How does a small protein grip a site made mostly of loops, where greasy side chains sit among charged groups and exposed backbone? That is the problem posed by this surface of the acyl-CoA thioesterase from Alkaliphilus pronyensis.

Target sequence: MFLSFTFGQGGAKLTLSFKYKFKPRFSDIDRYGIAHHSKYFCWFEEARYYFLESILKIPQEELVQLYAPITSLKADYKKSIIFENSYVIVVSLSIDEFKSFVQFQYEIMDCNEETIYAKGLTEHVFTKSNGELLFEIPDFLYEKIKLIRK

The starting design, a 93-residue minibinder: MNDDELKALLAAAARLDAKDPDRVYRILQQALSQANEFYDEVNRARFSDSSWSRYSRYYKILSANLRVLRKIASNTGLRVRVRDGRFVLERAS

In silico complex, binder last:
């Protein structure tokens, strides 16, 4: 018999959200005083690294063994980002034991979280160092995410 | 390569649920054989001149089927792992 309460505890979908604060650098800004659209993906990348290092607390030894190349990038630009302001990225992800990949969703907002400046999505697969697809979320990563579950 | 046979095997296994675990296991092994053919095609496509389009299509097909396969396997105490470049069925620990 398949019982849903067992799935809710052992194999349930894990949903996680976190915040990453940043301020644009001078080099991010064009001659019009507006951040270049390509810099948004750099900020998304910074938020992912913050997740791995500071939230999941993955040791550097394991991080260098983790290969998770991007297969899809999307962004919707709502309002220009300028040097004078600080911003927060609200990052969301959902995983379960049946998935073979992970997706991150991003919302760049003002620090009061009242105005959305951009939305983003990145999709990642897991590979060996030679590029061979694993079609699984590495056990150590899944277990780390389970440990911070709230 | 198309996934009609793989999808049919998974549908058959899903209909059995937990009523016949030995038969579910045998069907899942057949499905895994099909999934391993897709796995080989996905990884070959990565290295060809037209690889990204075929890679993306085969990857999406395999990922969708593998998600279903894993769900059915978990209902019988099994999980799918990658060992030595192929999918294998193991007992969940």
């Amino acid at each position: 018999m398949f019982l849903s309460f067992t799935f809710g505890q052992g194999g349930a979908k894990l949903t996680l959200s976190f915040k990453y604060k940043f301020k644009p650098r001078f080099s991010d800004i064009d001659r019009y005083g507006i951040a270049h659209h390509s810099k948004y993906f750099c900020w998304f990348e910074e938020a992912r690294y913050y997740f791995l290092e500071s939230i999941l607390k993955i040791p550097q030894e394991e991080l260098v063994q983790l290969y998770a190349p991007i297969t899809s990038l999307k962004a919707d630009y709502k309002k220009s980002i300028i040097f004078e302001n600080s911003y927060v990225i609200v990052v969301s992800l959902s995983i379960d034991e049946f998935k073979s990949f992970v997706q991150f969703q991003y919302e760049i907002m003002d620090c009061n979280e009242e105005t959305i400046y951009a939305k983003g999505l990145t999709e990642h697969v897991f590979t060996k160092s030679n590029g061979e697809l694993l079609f699984e979320i590495p056990d150590f990563l899944y277990e780390k995410i389970k440990l911070i579950r709230k | 390569m198309n996934d009609d046979e793989l999808k049919a095997l998974l549908a058959a296994a899903a209909r059995l649920d937990a009523k016949d675990p030995d038969r579910v296991y045998r069907i899942l092994q057949q499905a895994l054989s099909q999934a391993n053919e897709f796995y080989d095609e996905v990884n070959r496509a990565r290295f060809s001149d037209s690889s990204w389009s075929r890679y993306s299509r085969y990857y999406k097909i395999l990922s969708a089927n593998l998600r279903v396969l894993r769900k059915i396997a978990s209902n019988t105490g099994l999980r799918v792992r990658v060992r030595d470049g192929r999918f294998v069925l193991e007992r969940a620990s």

All structures and binding outcomes here are computed predictions, and none comes from an assay. The binder's second and third helices and two strands face a site that includes target residues F98, L133 and F135. Each variant mutates the best binder so far, called the template.

What happens with Y to W at position 59? This third-helix tyrosine rests against the target's F101, V125 and F135.

Prediction: The mutation is predicted to be strongly deleterious. No reliable binding arrangement emerges, perhaps because the larger ring is hard to accommodate in this template.

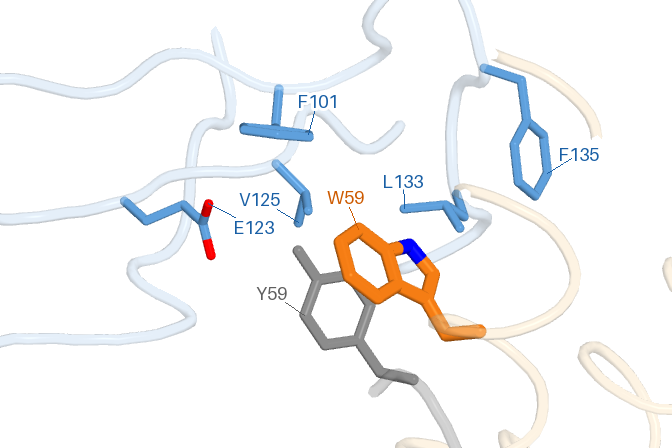
Y to W at position 59, with the old side chain gray, the new one orange, and target residues including F101, V125 and F135 blue. These views use one predicted model apiece and draw its polar contacts as dashes; the discussion ignores those that don't recur across predictions.

What if Y to W at position 59 comes with R to E at position 67? The arginine, also in the third helix, pairs with target D96 and touches F98 and K99.

Prediction: This variant outperforms in silico and becomes the template. The tryptophan keeps the tyrosine's partners, while the glutamate forms a salt bridge with target K99, despite the nearby negative charge of D96. The glutamate evidently rescues the tryptophan design, possibly by securing that loop, but its effect alone is untested.

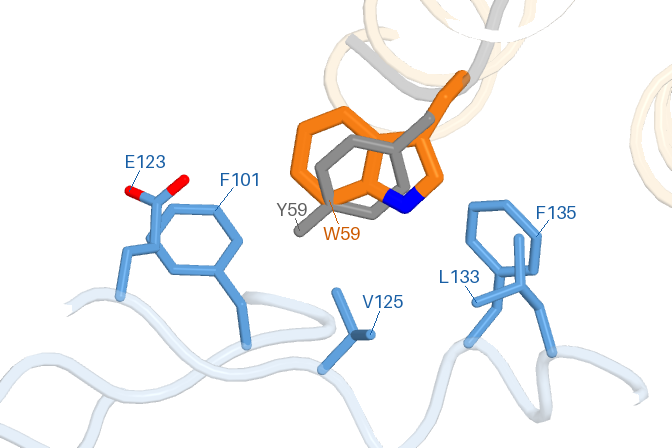
Y to W at position 59 in the double variant, beside target F101, V125 and F135.

How about Y to V at position 39 with S to I at position 74? The second-helix tyrosine touches target F135 and hydrogen-bonds to E132 and the L133 backbone. The third-helix serine meets target F98.

Prediction: The pair is predicted to impair binding. Both nonpolar contacts survive, but valine cannot make the hydrogen bonds. That may be the cost, though neither mutation is isolated.

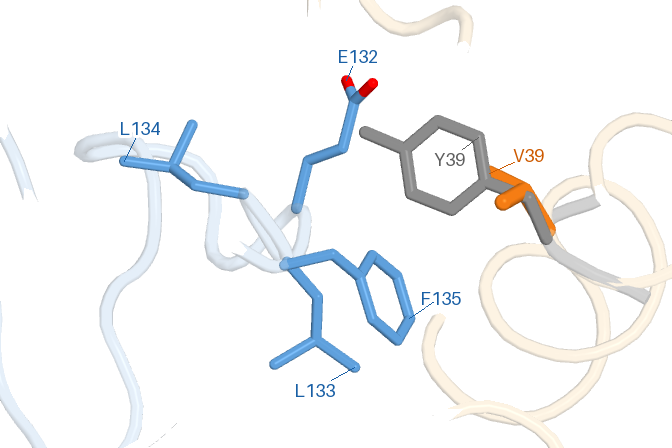
Y to V at position 39, near target E132, L133 and F135.

What follows from R to Q at position 70 plus K to M at position 71? Both third-helix residues lie against target F98, and the arginine hydrogen-bonds to target S100 and the F135 backbone.

Prediction: The predicted effect is strongly negative, leaving no trustworthy model of the complex. Losing arginine's reach could be responsible, as could removing two positive charges near an acidic surface.

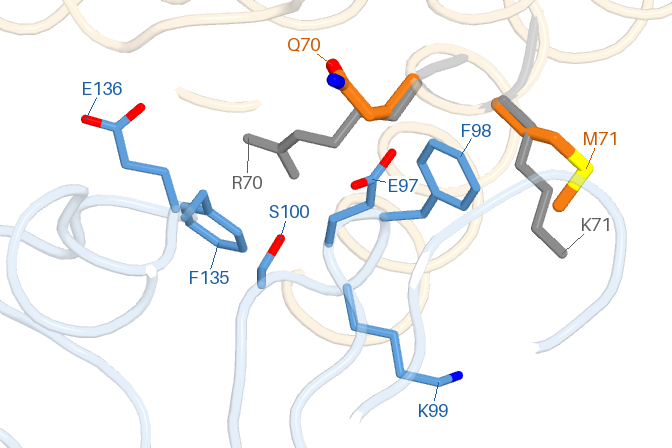
R to Q at position 70 and K to M at position 71, overlaid on the earlier pose near target F98, S100 and F135.

And K to R at position 71 alone, where lysine leans on target F98?

Prediction: This is predicted to be neutral, and the template stands. Arginine preserves both the charge and the contact.

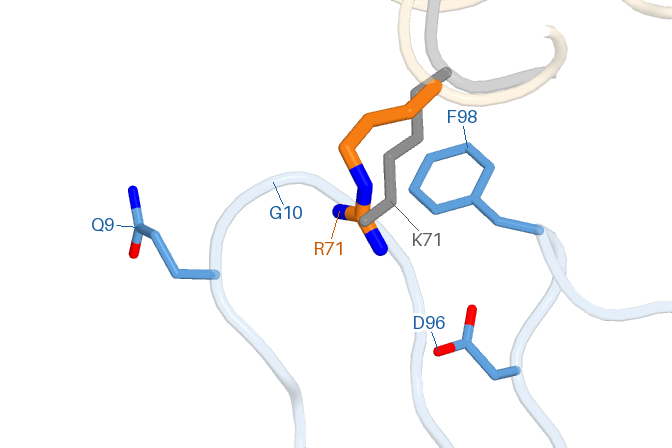
K to R at position 71, with target D96 and F98.

What does Y to K at position 39 do, given the ring's contacts with target E132, L133 and F135?

Prediction: Predicted binding hardly changes. Lysine keeps the backbone hydrogen bond and the F135 contact and forms a salt bridge with E132, so a ring seems dispensable here.

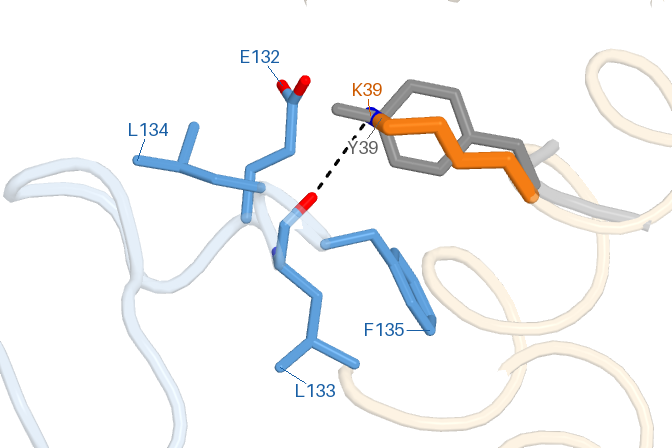
Y to K at position 39, facing target E132, L133 and F135.

What about N to E at position 43? This second-helix asparagine touches target E132 and hydrogen-bonds to the L133 backbone.

Prediction: The mutation is predicted to improve binding and joins the template. The glutamate itself sits near the like charge of target E132, but its neighbors rearrange. Binder R46 now pairs with E132, and binder Y55 hydrogen-bonds to the L133 backbone. These gains may outweigh the loss of binder Y39's hydrogen bonds and binder V42's contact with target F135.

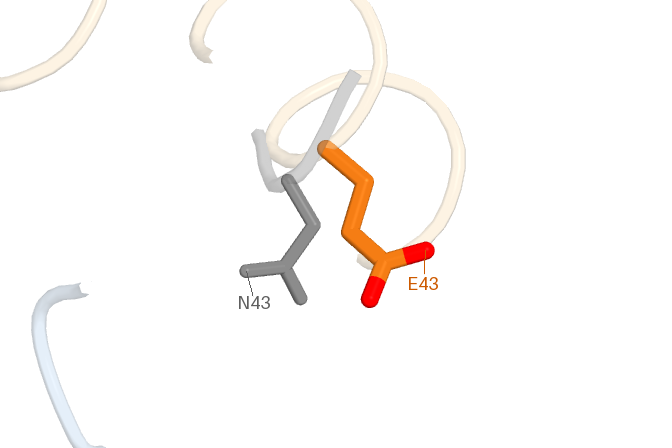
N to E at position 43, with the old binder overlaid on the new pose.

How does K to R at position 71 fare in this template, where lysine still touches target F98?

Prediction: It is again predicted to be neutral. Arginine gains a salt bridge to target D96 while binder E67 loses its bridge to target K99, plausibly an even trade.

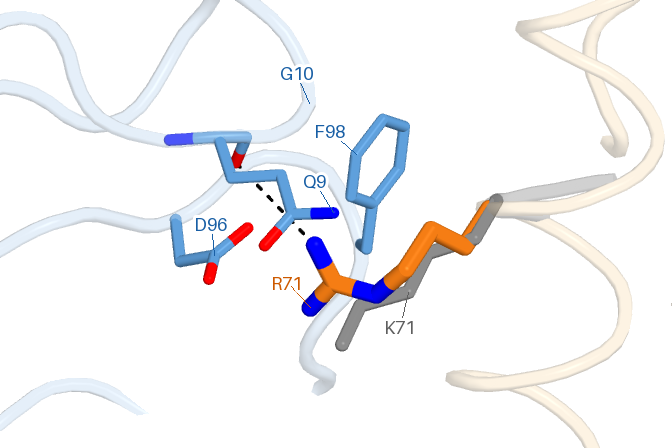
K to R at position 71, alongside target D96 and F98.

What of M to G at position 1 with Q to R at position 29? Neither the terminal methionine nor the second-helix glutamine steadily contacts the target.

Prediction: The pair is predicted to be harmless but is not kept. Both replacements also stay out of the interface.

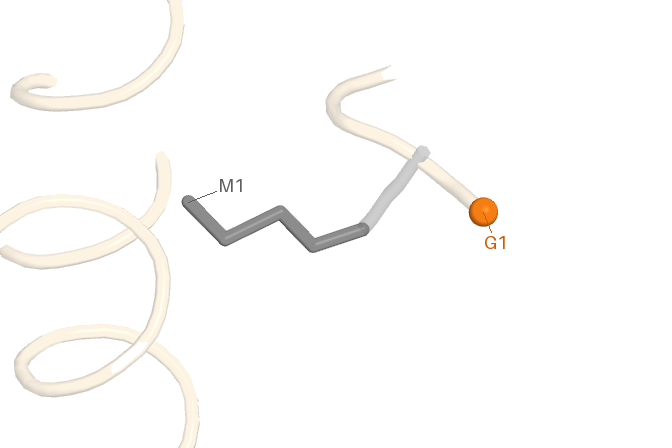
M to G at position 1, with the old binder superimposed on the new pose.

What comes of L to V at position 62, where the third helix meets target F135?

Prediction: The variant underperforms badly in silico. Valine still touches F135, and binder V42 regains its contact there, so the contacts alone do not explain the drop. The shorter, beta-branched side chain may fill the space poorly or destabilize the helix.

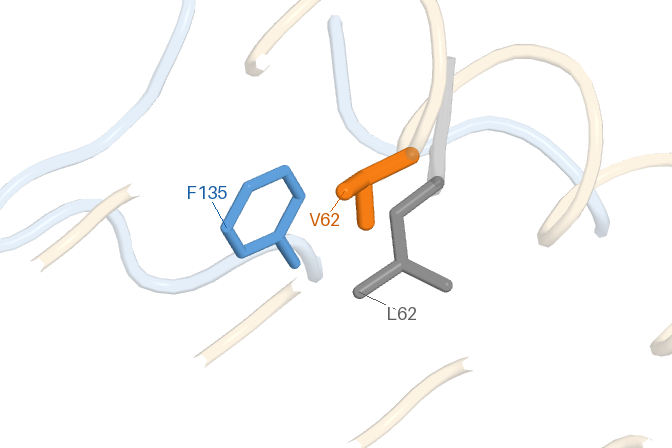
L to V at position 62, against target F135.

What if P to A at position 21 accompanies L to V at position 62? Unlike the leucine, this second-helix proline has no regular target partner.

Prediction: The combination is predicted to be very harmful. Alanine makes no steady contact and valine still meets target F135. Given the previous variant, valine is the likely cause.

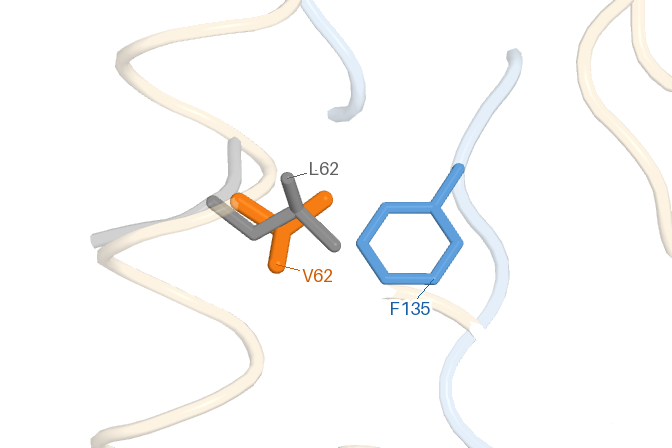
L to V at position 62 in the double variant, with target F135.

How about S to A at position 63, a third-helix serine that hydrogen-bonds to target S100?

Prediction: The predicted effect is neutral. Alanine nestles against target F135 and binder R70 takes over the bond to S100, which may compensate.

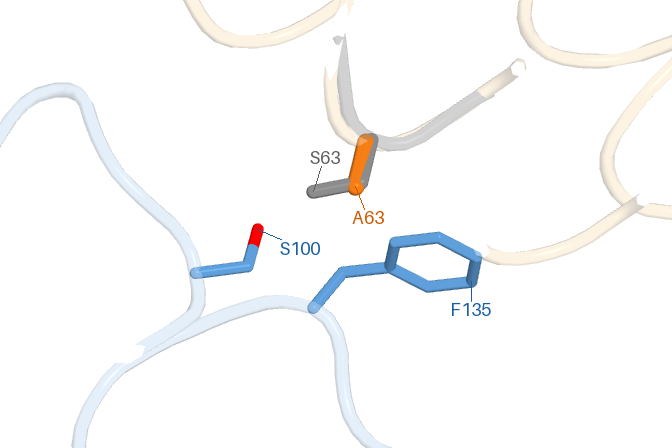
S to A at position 63, near target S100 and F135.

What happens with Y to A at position 39 and W to F at position 59? The tyrosine now touches only target F135. The tryptophan contacts target S100, V125, L133 and F135 and hydrogen-bonds to the L134 backbone.

Prediction: Together they are predicted to be deleterious. Alanine loses touch with the target, phenylalanine gives up S100 and the backbone bond, and binder R46 and Y55 lose their salt bridge and hydrogen bond, respectively. New contacts elsewhere apparently fall short, and either mutation could be responsible.

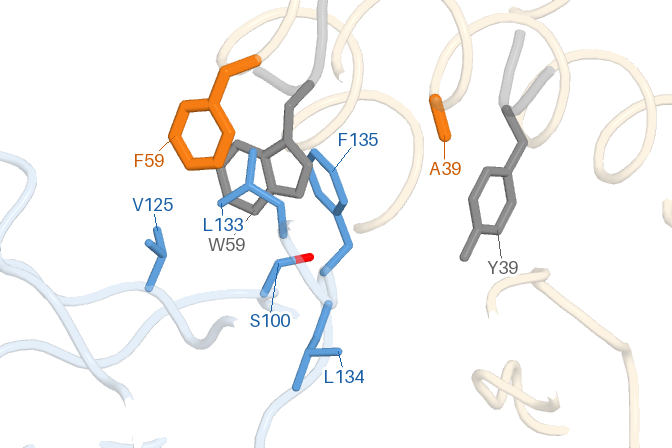
W to F at position 59 and Y to A at position 39, with target V125, L133, L134 and F135.

And R to L at position 46, whose second-helix arginine pairs with target E132?

Prediction: This variant underperforms in silico. Leucine only grazes target G131, suggesting that the lost salt bridge matters.

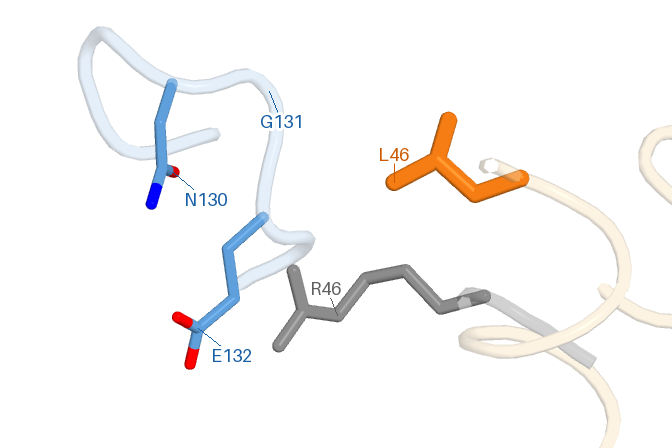
R to L at position 46, beside target N130, G131 and E132.

What does A to R at position 92 do? This alanine sits in the binder's tail without a steady target contact.

Prediction: It comes out level with the template in silico. Arginine forms a salt bridge with target E97, but a pairing from a presumably mobile tail may be worth little.

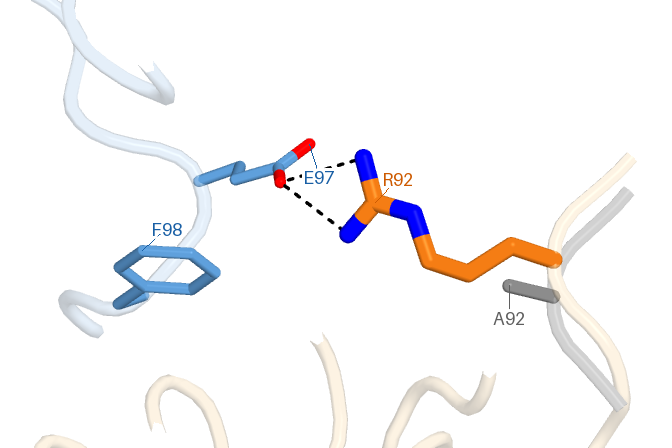
A to R at position 92, with target E97 and F98.

What about Y to A at position 58, a third-helix ring with no lasting target contact?

Prediction: The mutation is predicted to be harmless. Alanine has no steady partner either, so this position seems peripheral.

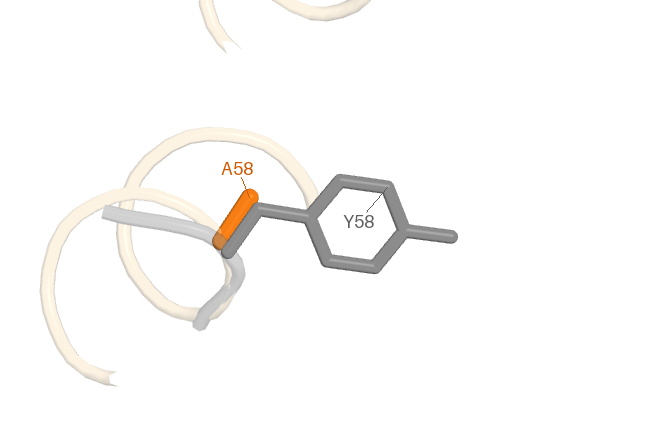
Y to A at position 58 of the binder.

How does K to R at position 60 fare? This third-helix lysine does not consistently reach the target.

Prediction: Modelled binding stays about the same. Arginine hydrogen-bonds to target T71 and pairs with E123, gains perhaps offset as binder E67 loses its bridge to target K99.

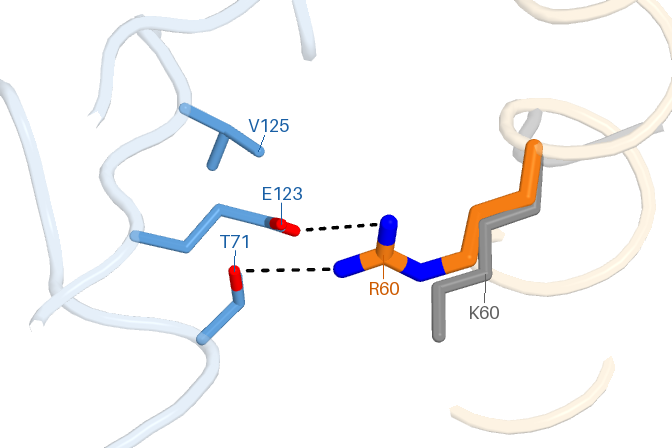
K to R at position 60, near target T71, E123 and V125.

What follows from Y to F at position 39 with R to L at position 81? The tyrosine touches target F135, while the first-strand arginine forms salt bridges with target E136 and D139.

Prediction: The pair is predicted to impair binding severely, and no dependable complex emerges. Losing the arginine's salt bridges is a plausible cause, though the two mutations are not separated.

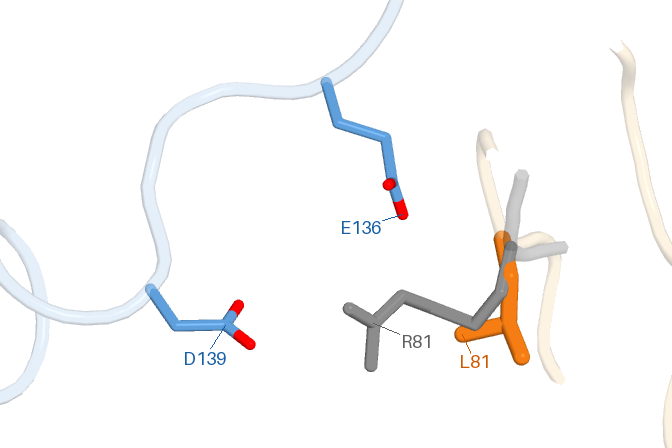
R to L at position 81, overlaid on the earlier pose near target E136 and D139.

The best design carries Y to W at position 59, R to E at position 67 and N to E at position 43. It far outperforms the start in silico, with a confidently modelled interface.

Its sequence: MNDDELKALLAAAARLDAKDPDRVYRILQQALSQANEFYDEVERARFSDSSWSRYSRYWKILSANLEVLRKIASNTGLRVRVRDGRFVLERAS

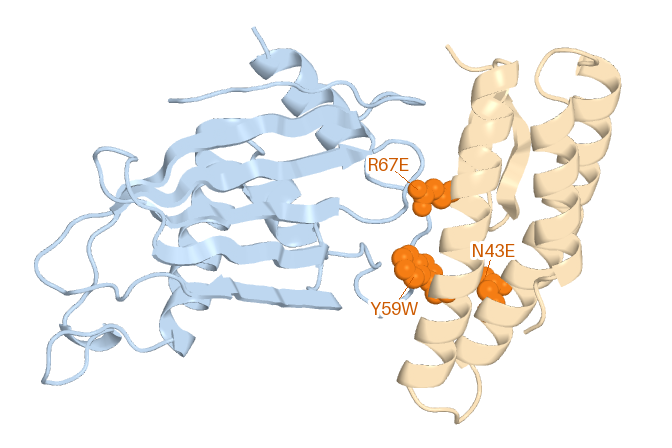
The final complex, with the target pale blue, the binder pale orange and the mutated side chains as orange spheres.

The predictions favor a binder that surrounds target F135 with sizeable hydrophobic side chains, here Y39, W59, L62, L66 and F87. Position 62 prefers leucine to valine, and tryptophan at 59 is favored together with glutamate at 67, which faces target K99. Binder Y55, W59 and R70 add hydrogen bonds to the target's backbone from L133 to F135, while binder R70, K71 and S74 cover target F98.

Around that core, the predictions favor arginine at 46 opposite target E132, with glutamate at 43 beside it, and probably arginine at 81 opposite target E136 and D139. They argue against replacing those arginines with leucine or removing both charges at 70 and 71. Position 39 accepts tyrosine or lysine, while small residues there appear only in double variants that underperform. Extra salt bridges from positions 60, 71 or 92 bring no predicted gain, so a new contact is best judged along with whatever it displaces.